The starting design is an antibody Fv modelled against a phage replication protein from Lactobacillales, possibly just one domain of it. Every structure and binding outcome here comes from computational prediction, not measurement.

Target: MAITVKKELFMLALVTEPNVRKAYEKANISNNTAYKWLNDKEFQSAFTQFKREMMRATTARLQSHTTNAVDVLSKIMVDENAPANARVQSVRTILEYAYKGIELEDISERVERLERNLINDD

Starting design: VH: QVQLQESGAEVMKPGASVKISCKATGYTFTKYAMEWVKQRPGHGLEWIGEIDPDDGSAYYNEKFKGKATFTADTSSNTAYMQLSSLTSEDSAVYYCARFQFGNFYWGQGTTLTVSS VL: DIELTQSPATLSVTPGDSVSLSCRASQSVNDFLHWYQQKSHESPRLLIKYATQSISGIPSRFSGSGSGTDFTLSINSVETEDFGMYFCQQIYDDVLTFGGGTKLEIK

A model of the two together, with the target as the first chain:
């Protein structure tokens, strides 16, 4: 099964609409066509890849803004006058990020938040 | 290397039909959709529609239903678009393009001239 | 169908100038808008996908911005090879549409 523009429009609608019915109505395809595609393994793989591509673009923008966030955490971590719990939280955050790297689970949590924003933004 | 080679320029009379070919090389033909786009001088680009070469299913822009018909031959890795009942409005450059996640990889274009 | 209105229709500039090309959609397309360049007698070339994403092999002087209905293609320090037509394309609706284009020409 080749991934067509029409199939990609349905993938987009699946991400942006509240349910499958709204999605296939927006993509102007039949119920039968929609579920045929959803059960196709090549479609499922392409949908996963489509979601990764959208997440990479959004993650890249978030990452460009998070450099300052890492700087803030680093400053709190080494600040002897900061509350001890804030220093511990900063150490944990830095260590967790440094060792997990870009784990699929961390990416998945960010994708969920970003997908919610894409669904709610018009 | 991915290449889309379209058939040569056509000069046709009103009322005739024409079949434009698009031969694909350098990739697995059935893994990517083939798109068709019309470009008239001064009118920009219009999406005609697409075909899934794996199962032959096609989707047409409503404007081109009844005008354009898509087929694909997996034995020759060639997509075809037939335009019927030609008028001067059909004079344009026609592109085939391979689709992959928002990307169109374009052929060189086929110029069609319909002279009255 | 979603209409894409590009402005200006023609933009005359000197090499080295920085320019911005506008594309406005008749309704929200979220981030699902692409930018193409077409030089004379050539097929279109993708410059920017999904409003802001760069394309491998495209010079970094090309950048995209915007979301929803208002989109901008920016060319920082125009080079002589950049002259030609620029089109936006939406992929949000069930029928793909293109803008009417902006011609970038040498002053």
């Amino acid at each position: 099964m080749a991934i067509t523009v029409k199939k990609e429009l349905f993938m987009l609608a699946l991400v942006t609409e509240p349910n499958v019915r709204k999605a296939y109505e927006k993509a102007n395809i039949s119920n039968n066509t929609a579920y045929k595609w959803l059960n196709d393994k090549e479609f499922q793989s392409a949908f996963t890849q489509f979601k990764r591509e959208m997440m990479r673009a959004t993650t890249a923008r978030l990452q460009s803004h998070t450099t300052n966030a890492v700087d803030v955490l680093s400053k709190i971590m080494v600040d002897e006058n900061a509350p001890a719990n804030a220093r511990v939280q900063s150490v944990r955050t830095i260590l967790e990020y440094a060792y997990k790297g870009i784990e699929l689970e961390d990416i998945s949590e960010r994708v969920e938040r970003l997908e919610r924003n894409l669904i709610n933004d018009d | 290397q991915v290449q889309l080679q379209e058939s040569g320029a056509e000069v046709m009379k009103p009322g005739a039909s024409v079949k434009i070919s698009c031969k694909a090389t350098g990739y697995t033909f059935t893994k990517y959709a083939m798109e068709w786009v019309k470009q008239r001088p001064g009118h920009g680009l219009e999406w005609i529609g697409e075909i899934d070469p794996d199962d032959g299913s096609a989707y047409y822009n409503e404007k081109f239903k009844g005008k354009a018909t898509f087929t694909a031959d997996t034995s020759s890795n060639t997509a075809y678009m037939q335009l019927s009942s030609l008028t001067s409005e059909d004079s344009a450059v026609y592109y085939c393009a391979r689709f992959q996640f928002g990307n169109f990889y374009w052929g060189q274009g086929t110029t069609l001239t319909v002279s009255s | 169908d979603i209409e894409l209105t590009q402005s200006p229709a023609t933009l005359s500039v000197t090499p080295g100038d920085s320019v911005s090309l506008s594309c406005r959609a008749s309704q929200s397309v979220n981030d699902f808008l692409h930018w193409y360049q077409q030089k004379s007698h050539e097929s279109p070339r993708l410059l920017i996908k999904y409003a802001t994403q760069s394309i491998s092999g495209i010079p970094s002087r090309f950048s995209g911005s915007g979301s929803g209905t208002d989109f901008t293609l920016s060319i920082n320090s125009v080079e002589t090879e950049d002259f030609g037509m620029y089109f936006c394309q939406q992929i949000y609706d069930d029928v793909l549409t293109f803008g009417g284009g902006t011609k970038l020409e040498i002053k």

Numbering is sequential along each chain. Binder residues are labelled VH or VL, and unlabelled residues belong to the target.

VH cradles the target's N-terminus: VH Asp54 and VH Asp52 hydrogen-bond to the backbone at Met1 and Ala2, and VH Glu50 lies against Thr4. Val5, in the following helix, nestles among hydrophobic side chains from both chains. VH Phe101 reaches Phe50 on another helix, while VL contacts Leu12, Lys26 and Asn28. This is the initial working design.

## Variant 1: CDR-H2 and CDR-L1

Q: VH Tyr59 rests against Lys6, and VL Asn30 grazes Thr16. Is predicted binding worse after VH p.Tyr59His/VL p.Asn30Ser?

A: No, it is predicted to be better, and both substitutions enter the working design. VH His59 has no persistent contact, VL Ser30 brushes Lys26, and VL Phe32 shifts from Leu12 to Lys26. These contacts do not clearly explain the gain.

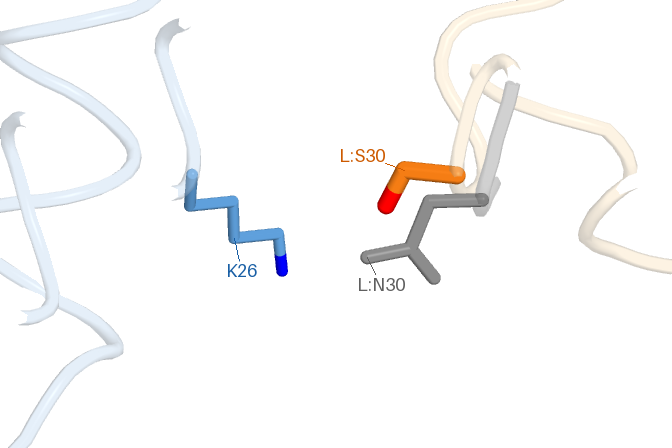
VL p.Asn30Ser near Lys26, with the old binder laid onto the new pose; the old side chain is gray, the new orange and target residues blue. Throughout, dashed lines are the polar contacts of just the one model drawn; the text follows the consensus of the predictions, so the two can differ.

## Variant 2: CDR-L2 and CDR-L3

Q: VL Tyr50 covers Leu9 and Leu12, VL Ile91 meets Val5 and Leu9, and VL Tyr92 contacts Lys6 and Asn28. If I introduce VL p.Tyr50Phe/p.Ile91Thr/p.Tyr92Phe, does predicted binding go down?

A: Yes, it drops, so the working design stands. Both phenylalanines retain their contacts, but VL Thr91 only skims Val5 and Leu9. A smaller, polar side chain may suit this hydrophobic patch poorly, though the missing tyrosine hydroxyls could also matter.

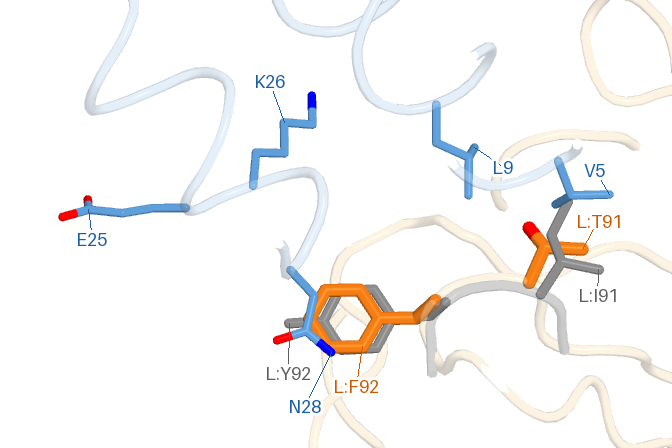
VL p.Ile91Thr/p.Tyr92Phe with Val5, Leu9, Lys26 and Asn28.

## Variant 3: the VH loops

Q: VH Tyr32 touches Ile3, VH Asp52 holds Met1 and Ala2, and VH Phe99 lies against Val5 and Glu8. What does VH p.Tyr32Asp/p.Asp52Gly/p.Phe99Leu do to binding?

A: It severely impairs predicted binding and is discarded. No reliable pose emerges. Removing two rings and a hydrogen-bonding side chain plausibly loosens the grip on the N-terminus.

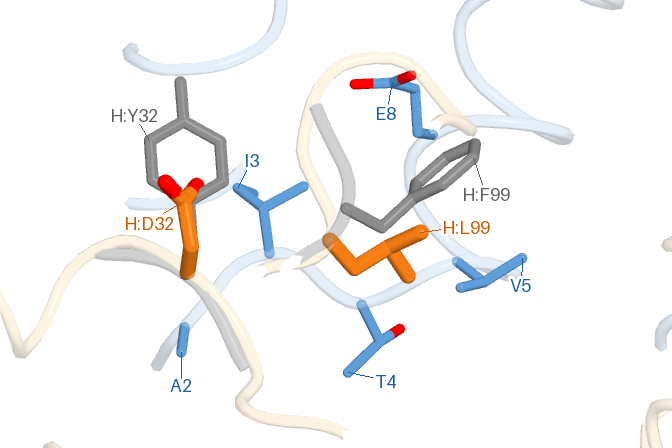
VH p.Tyr32Asp/p.Phe99Leu laid onto the earlier pose, with Ile3, Val5 and Glu8.

## Variant 4: CDR-H1, CDR-L2 and CDR-L3

Q: VH Tyr32 touches Ile3, while VL Tyr50 and VL Ile91 share Leu9. Is VH p.Tyr32Leu/VL p.Tyr50Asp/p.Ile91Leu favourable or unfavourable for binding?

A: Favourable, as modelled, and all three carry forward. Both leucines make only light contact, and VL Asp50 makes none that lasts. However, VH Phe99 gains Leu9, VH Phe101 gains Met54, and the VL Tyr92 backbone bonds to Asn28. The benefit may come from neighbours settling differently.

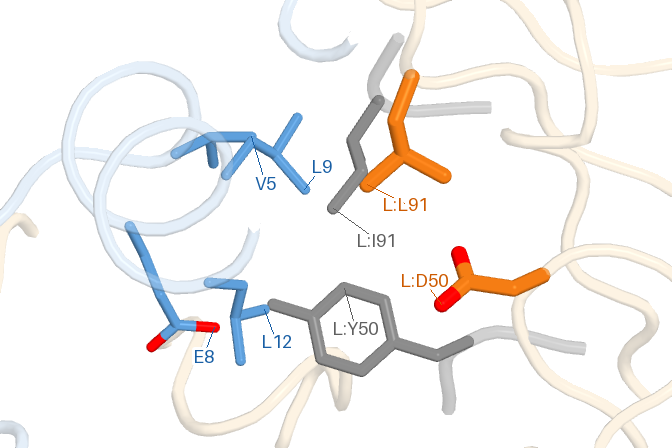
VL p.Tyr50Asp/p.Ile91Leu with Val5, Glu8, Leu9 and Leu12.

## Variant 5: CDR-H1, CDR-H2 and CDR-L2

Q: VH Leu32 grazes Ala2 and Ile3, while VH His59 and VL Ile55 lack stable contacts. Would you estimate that VH p.Leu32Asn/p.His59Tyr/VL p.Ile55Leu strengthens, weakens or preserves binding?

A: Weakens, by this estimate, so it is not kept. The substituted positions touch much what they did before. VH Phe99 trades Leu9 for Thr4, and hydrogen bonds appear to the Ala2 and Val5 backbone, leaving the decline without a clear cause.

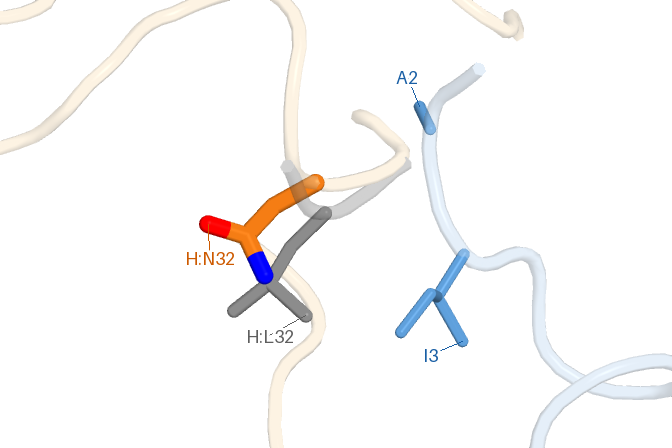
VH p.Leu32Asn beside Ala2 and Ile3.

## Variant 6: CDR-H1 and CDR-H2

Q: VH Leu32 sits near Ile3, and VH Glu50 against Thr4. Would dropping VH p.Leu32Trp/p.Glu50Leu from the panel mean missing a better binder?

A: No, drop it; predicted binding declines sharply, with no trustworthy pose. Tryptophan may crowd the N-terminal strand, or leucine may be a poor partner for the polar Thr4.

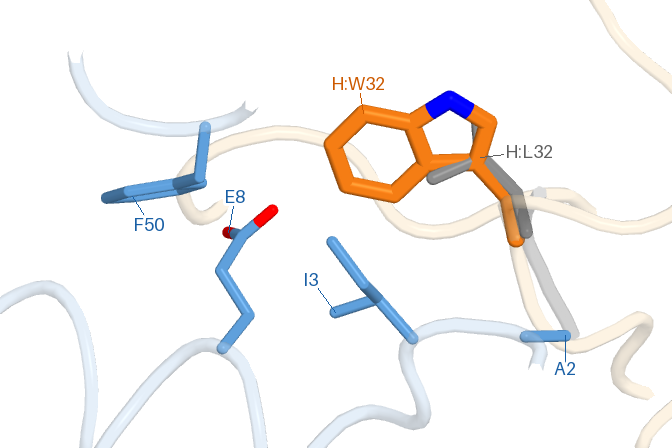
VH p.Leu32Trp laid onto the earlier pose, with Ala2, Ile3, Glu8 and Phe50.

## Variant 7: CDR-H2 and CDR-L3

Q: VH Pro53 brushes Ala2. VL Tyr92 leans on Asn28 and bonds through its backbone to Lys6 and Asn28. Is the binder worse after VH p.Pro53Leu/VL p.Tyr92Phe?

A: Yes, it is predicted to bind worse and is set aside. Both positions keep their contacts, and VH Lys31 even gains a salt bridge to Glu53. Losing proline's rigidity or tyrosine's hydroxyl might be responsible, but the contacts cannot say.

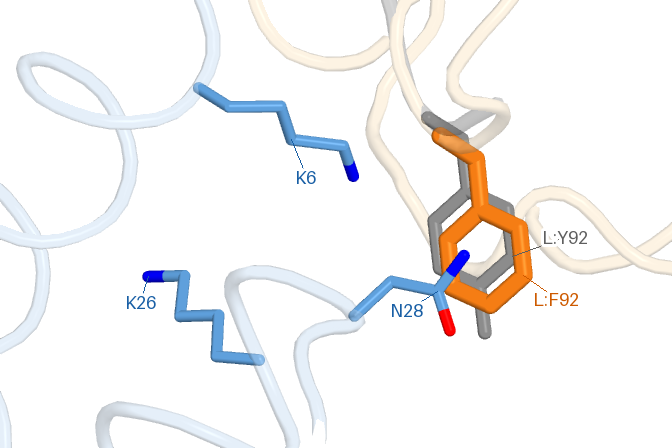
VL p.Tyr92Phe with Lys6, Lys26 and Asn28.

## Variant 8: CDR-L3

Q: VL Leu91 skims Val5, Lys6 and Leu9, VL Tyr92 holds Lys6 and Asn28, and VL Asp94 grazes Lys6. If I introduce VL p.Leu91Phe/p.Tyr92Val/p.Asp94Glu, does binding go down?

A: Yes, it drops steeply in the prediction, and nothing is kept. VL Phe91 reaches Glu8, Leu9 and Leu12, and VL Glu94 forms a salt bridge with Lys6. Yet VL Val92 loses both backbone hydrogen bonds, and VH Phe99 loses Leu9. The new contacts apparently cannot replace the old.

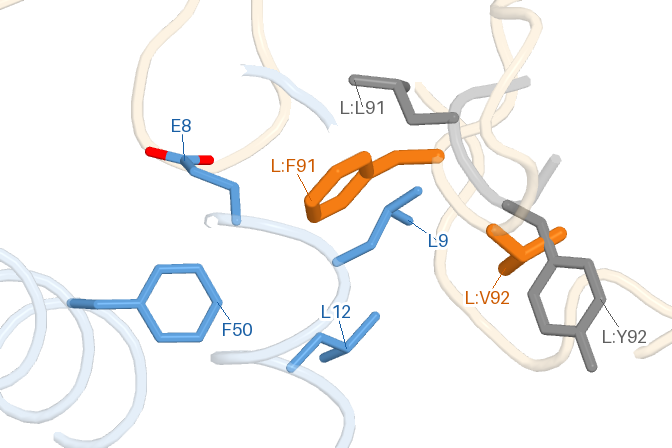
VL p.Leu91Phe/p.Tyr92Val with Glu8, Leu9 and Leu12, the old binder laid onto the new pose.

## Variant 9: CDR-H2 and CDR-L3

Q: VH Glu50 meets Thr4, and VL Asp93 lightly touches Lys6 and Asn28. What does VH p.Glu50Trp/VL p.Asp93Tyr do to binding?

A: It impairs predicted binding, leaving the working design unchanged. VH Trp50 still meets Thr4, and VL Tyr93 only brushes Asn28. Contact with Thr4 may not suffice without glutamate's polar tip, though neither substitution is isolated.

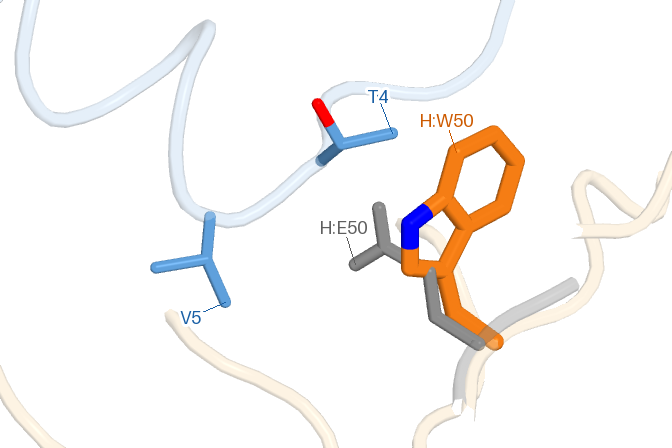
VH p.Glu50Trp beside Thr4 and Val5.

## Variant 10: CDR-H2 and CDR-H3

Q: VH Asp52 hydrogen-bonds to the Ala2 backbone, and the VH Gly102 backbone bonds to Glu8. Is VH p.Asp52Gly/p.Gly102Tyr favourable or unfavourable?

A: Unfavourable in the prediction, so it goes no further. Both bonds disappear. VH Tyr102 reaches Leu12, VH Leu32 closes on Ile3, and VH Asp54 picks up Ala2, but these gains seem insufficient.

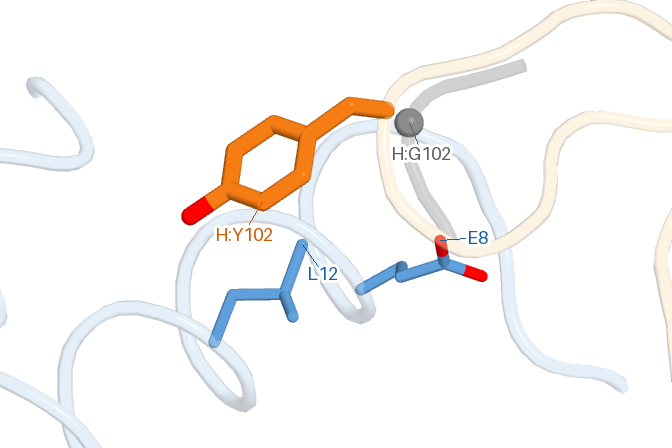
VH p.Gly102Tyr with Glu8 and Leu12.

## Variant 11: CDR-H1 and CDR-H2

Q: VH Glu35 grazes Val5. VH Asp54 bonds to the Met1 backbone but sits near the like-charged Glu42. What is your estimate for VH p.Glu35His/p.Asp54Trp?

A: It greatly weakens binding, by this estimate, and is rejected. The pose becomes uncertain. Losing the bond to Met1 may cost more than relieving the repulsion saves, though the histidine could also contribute.

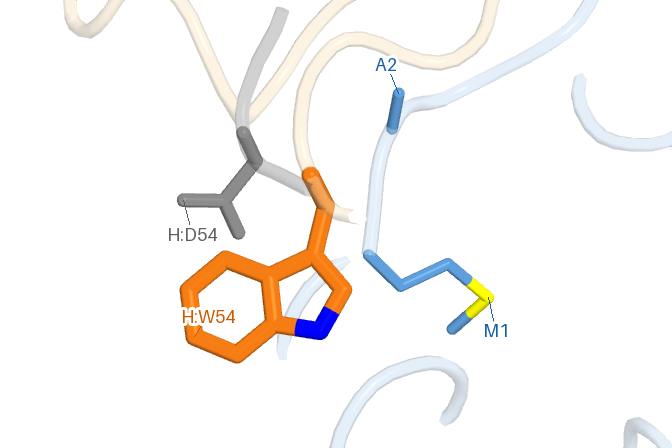
VH p.Asp54Trp beside Met1 and Ala2.

## Variant 12: CDR-L1 and CDR-L2

Q: VL Phe32 rests on Lys26 and Ala27, while VL Asp50 has no lasting partner. Would dropping VL p.Phe32Leu/p.Asp50Tyr mean missing a better binder?

A: Yes, keep it; it is predicted to bind better and becomes the working design. VL Leu32 meets Leu9, the restored VL Tyr50 covers Leu9 and Leu12, and VL Asp31 gains a salt bridge to Lys26, although VH Phe99 releases Leu9. Covering these hydrophobic leucines probably helps, so variant 4 may have improved despite its aspartate.

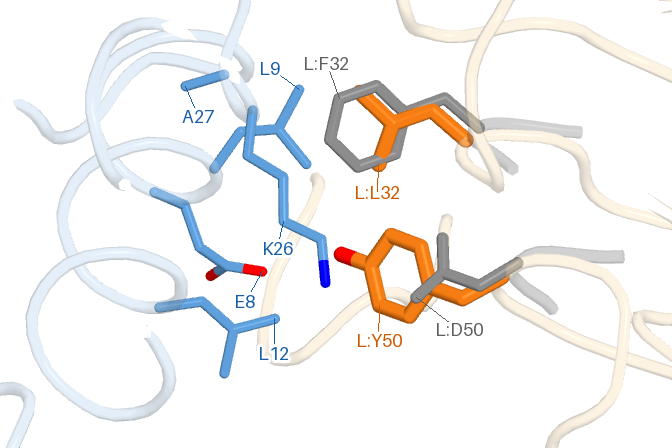
VL p.Phe32Leu/p.Asp50Tyr with Leu9, Leu12, Lys26 and Ala27.

## Variant 13: CDR-H2, CDR-L2 and CDR-L3

Q: VH Glu50 contacts Thr4, VL Tyr50 covers Leu9 and Leu12, and VL Tyr92 holds Lys6 and Asn28. Is the binder worse after VH p.Glu50Asp/VL p.Tyr50Arg/p.Tyr92Asp?

A: Yes, predicted binding is far worse, and the working design stays. The shorter VH Asp50 loses Thr4, VL Arg50 retains only Leu12, and VL Asp92 merely grazes Lys6. The Lys26 salt bridge also goes. Several footholds probably weaken together.

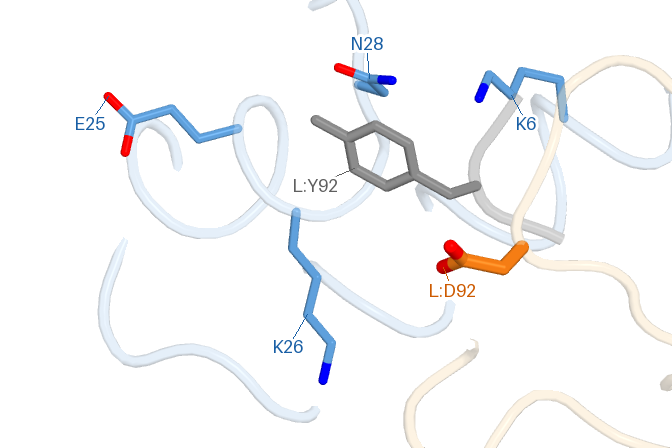
VL p.Tyr92Asp with Lys6, Glu25, Lys26 and Asn28.

## Variant 14: CDR-H1, CDR-H2 and CDR-L3

Q: VH Thr30 brushes Met1 and Ala2, VH Asp54 bonds to Met1, and VL Leu91 skims Val5, Lys6 and Leu9. If I introduce VH p.Thr30Val/p.Asp54Tyr/VL p.Leu91Ser, does predicted binding go down?

A: Yes, it plunges, with no dependable pose, and the variant is discarded. This echoes earlier losses involving a ring at VH 54 or a small polar residue at VL 91; either could contribute.

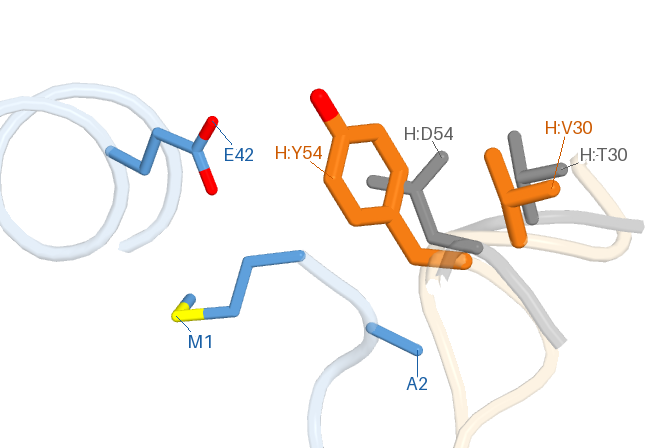
VH p.Thr30Val/p.Asp54Tyr laid onto the earlier pose, with Met1, Ala2 and Glu42.

## Variant 15: CDR-H1, CDR-H3 and CDR-L3

Q: VH Lys31 pairs backbones with Ile3, VH Phe101 contacts Glu8, Phe50 and Glu53, and VL Asp93 grazes Lys6 and Asn28. What does VH p.Lys31Asn/p.Phe101Leu/VL p.Asp93Trp do to binding?

A: It enhances predicted binding, and all three are adopted. VH Asn31 keeps the backbone bond, and VL Trp93 remains peripheral. VH Leu101 retains its contacts and adds Met54, suggesting a better hydrophobic fit, though the credit cannot be divided.

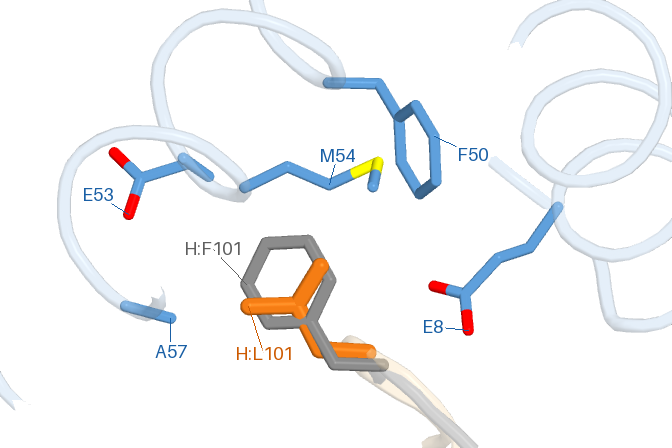
VH p.Phe101Leu with Glu8, Phe50, Glu53 and Met54.

## What the predictions favour

Variant 15 is the best design overall, predicted to bind far better than the start through a confidently modelled interface. It carries VH p.Lys31Asn/p.Tyr32Leu/p.Tyr59His/p.Phe101Leu and VL p.Asn30Ser/p.Phe32Leu/p.Ile91Leu/p.Asp93Trp.

Final design: VH: QVQLQESGAEVMKPGASVKISCKATGYTFTNLAMEWVKQRPGHGLEWIGEIDPDDGSAHYNEKFKGKATFTADTSSNTAYMQLSSLTSEDSAVYYCARFQLGNFYWGQGTTLTVSS VL: DIELTQSPATLSVTPGDSVSLSCRASQSVSDLLHWYQQKSHESPRLLIKYATQSISGIPSRFSGSGSGTDFTLSINSVETEDFGMYFCQQLYWDVLTFGGGTKLEIK

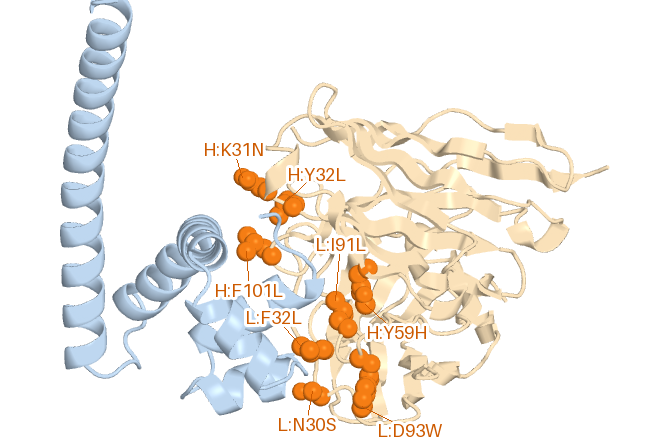
The final complex, target pale blue and binder pale orange, with side chains that differ from the start as orange spheres.

Because substitutions always came in groups, preferences at single positions are inferences. At the target's N-terminus, the predictions favour short hydrogen-bonding side chains, VH Asp52 and VH Asp54, with VH Glu50 against Thr4. Backbone bonds hold Ile3 through VH 31 and 33, and Glu8 through VH 101 and VH Gly102.

The helices favour hydrophobic cover: VH Phe99, VH Phe104 and VL Leu96 at Val5, VL Leu32 and VL Tyr50 over the Leu9–Leu12 patch, and VH Leu101 at Phe50 and Met54. At the polar edge, VL Tyr92 holds Lys6 and Asn28, while VL Asp31 pairs with Lys26.

The predictions argue against replacing VH Glu50 or VL Tyr92, against glycine at VH 52 or a ring at VH 54, and against polar or aromatic replacements for the leucines at VH 32 and VL 91.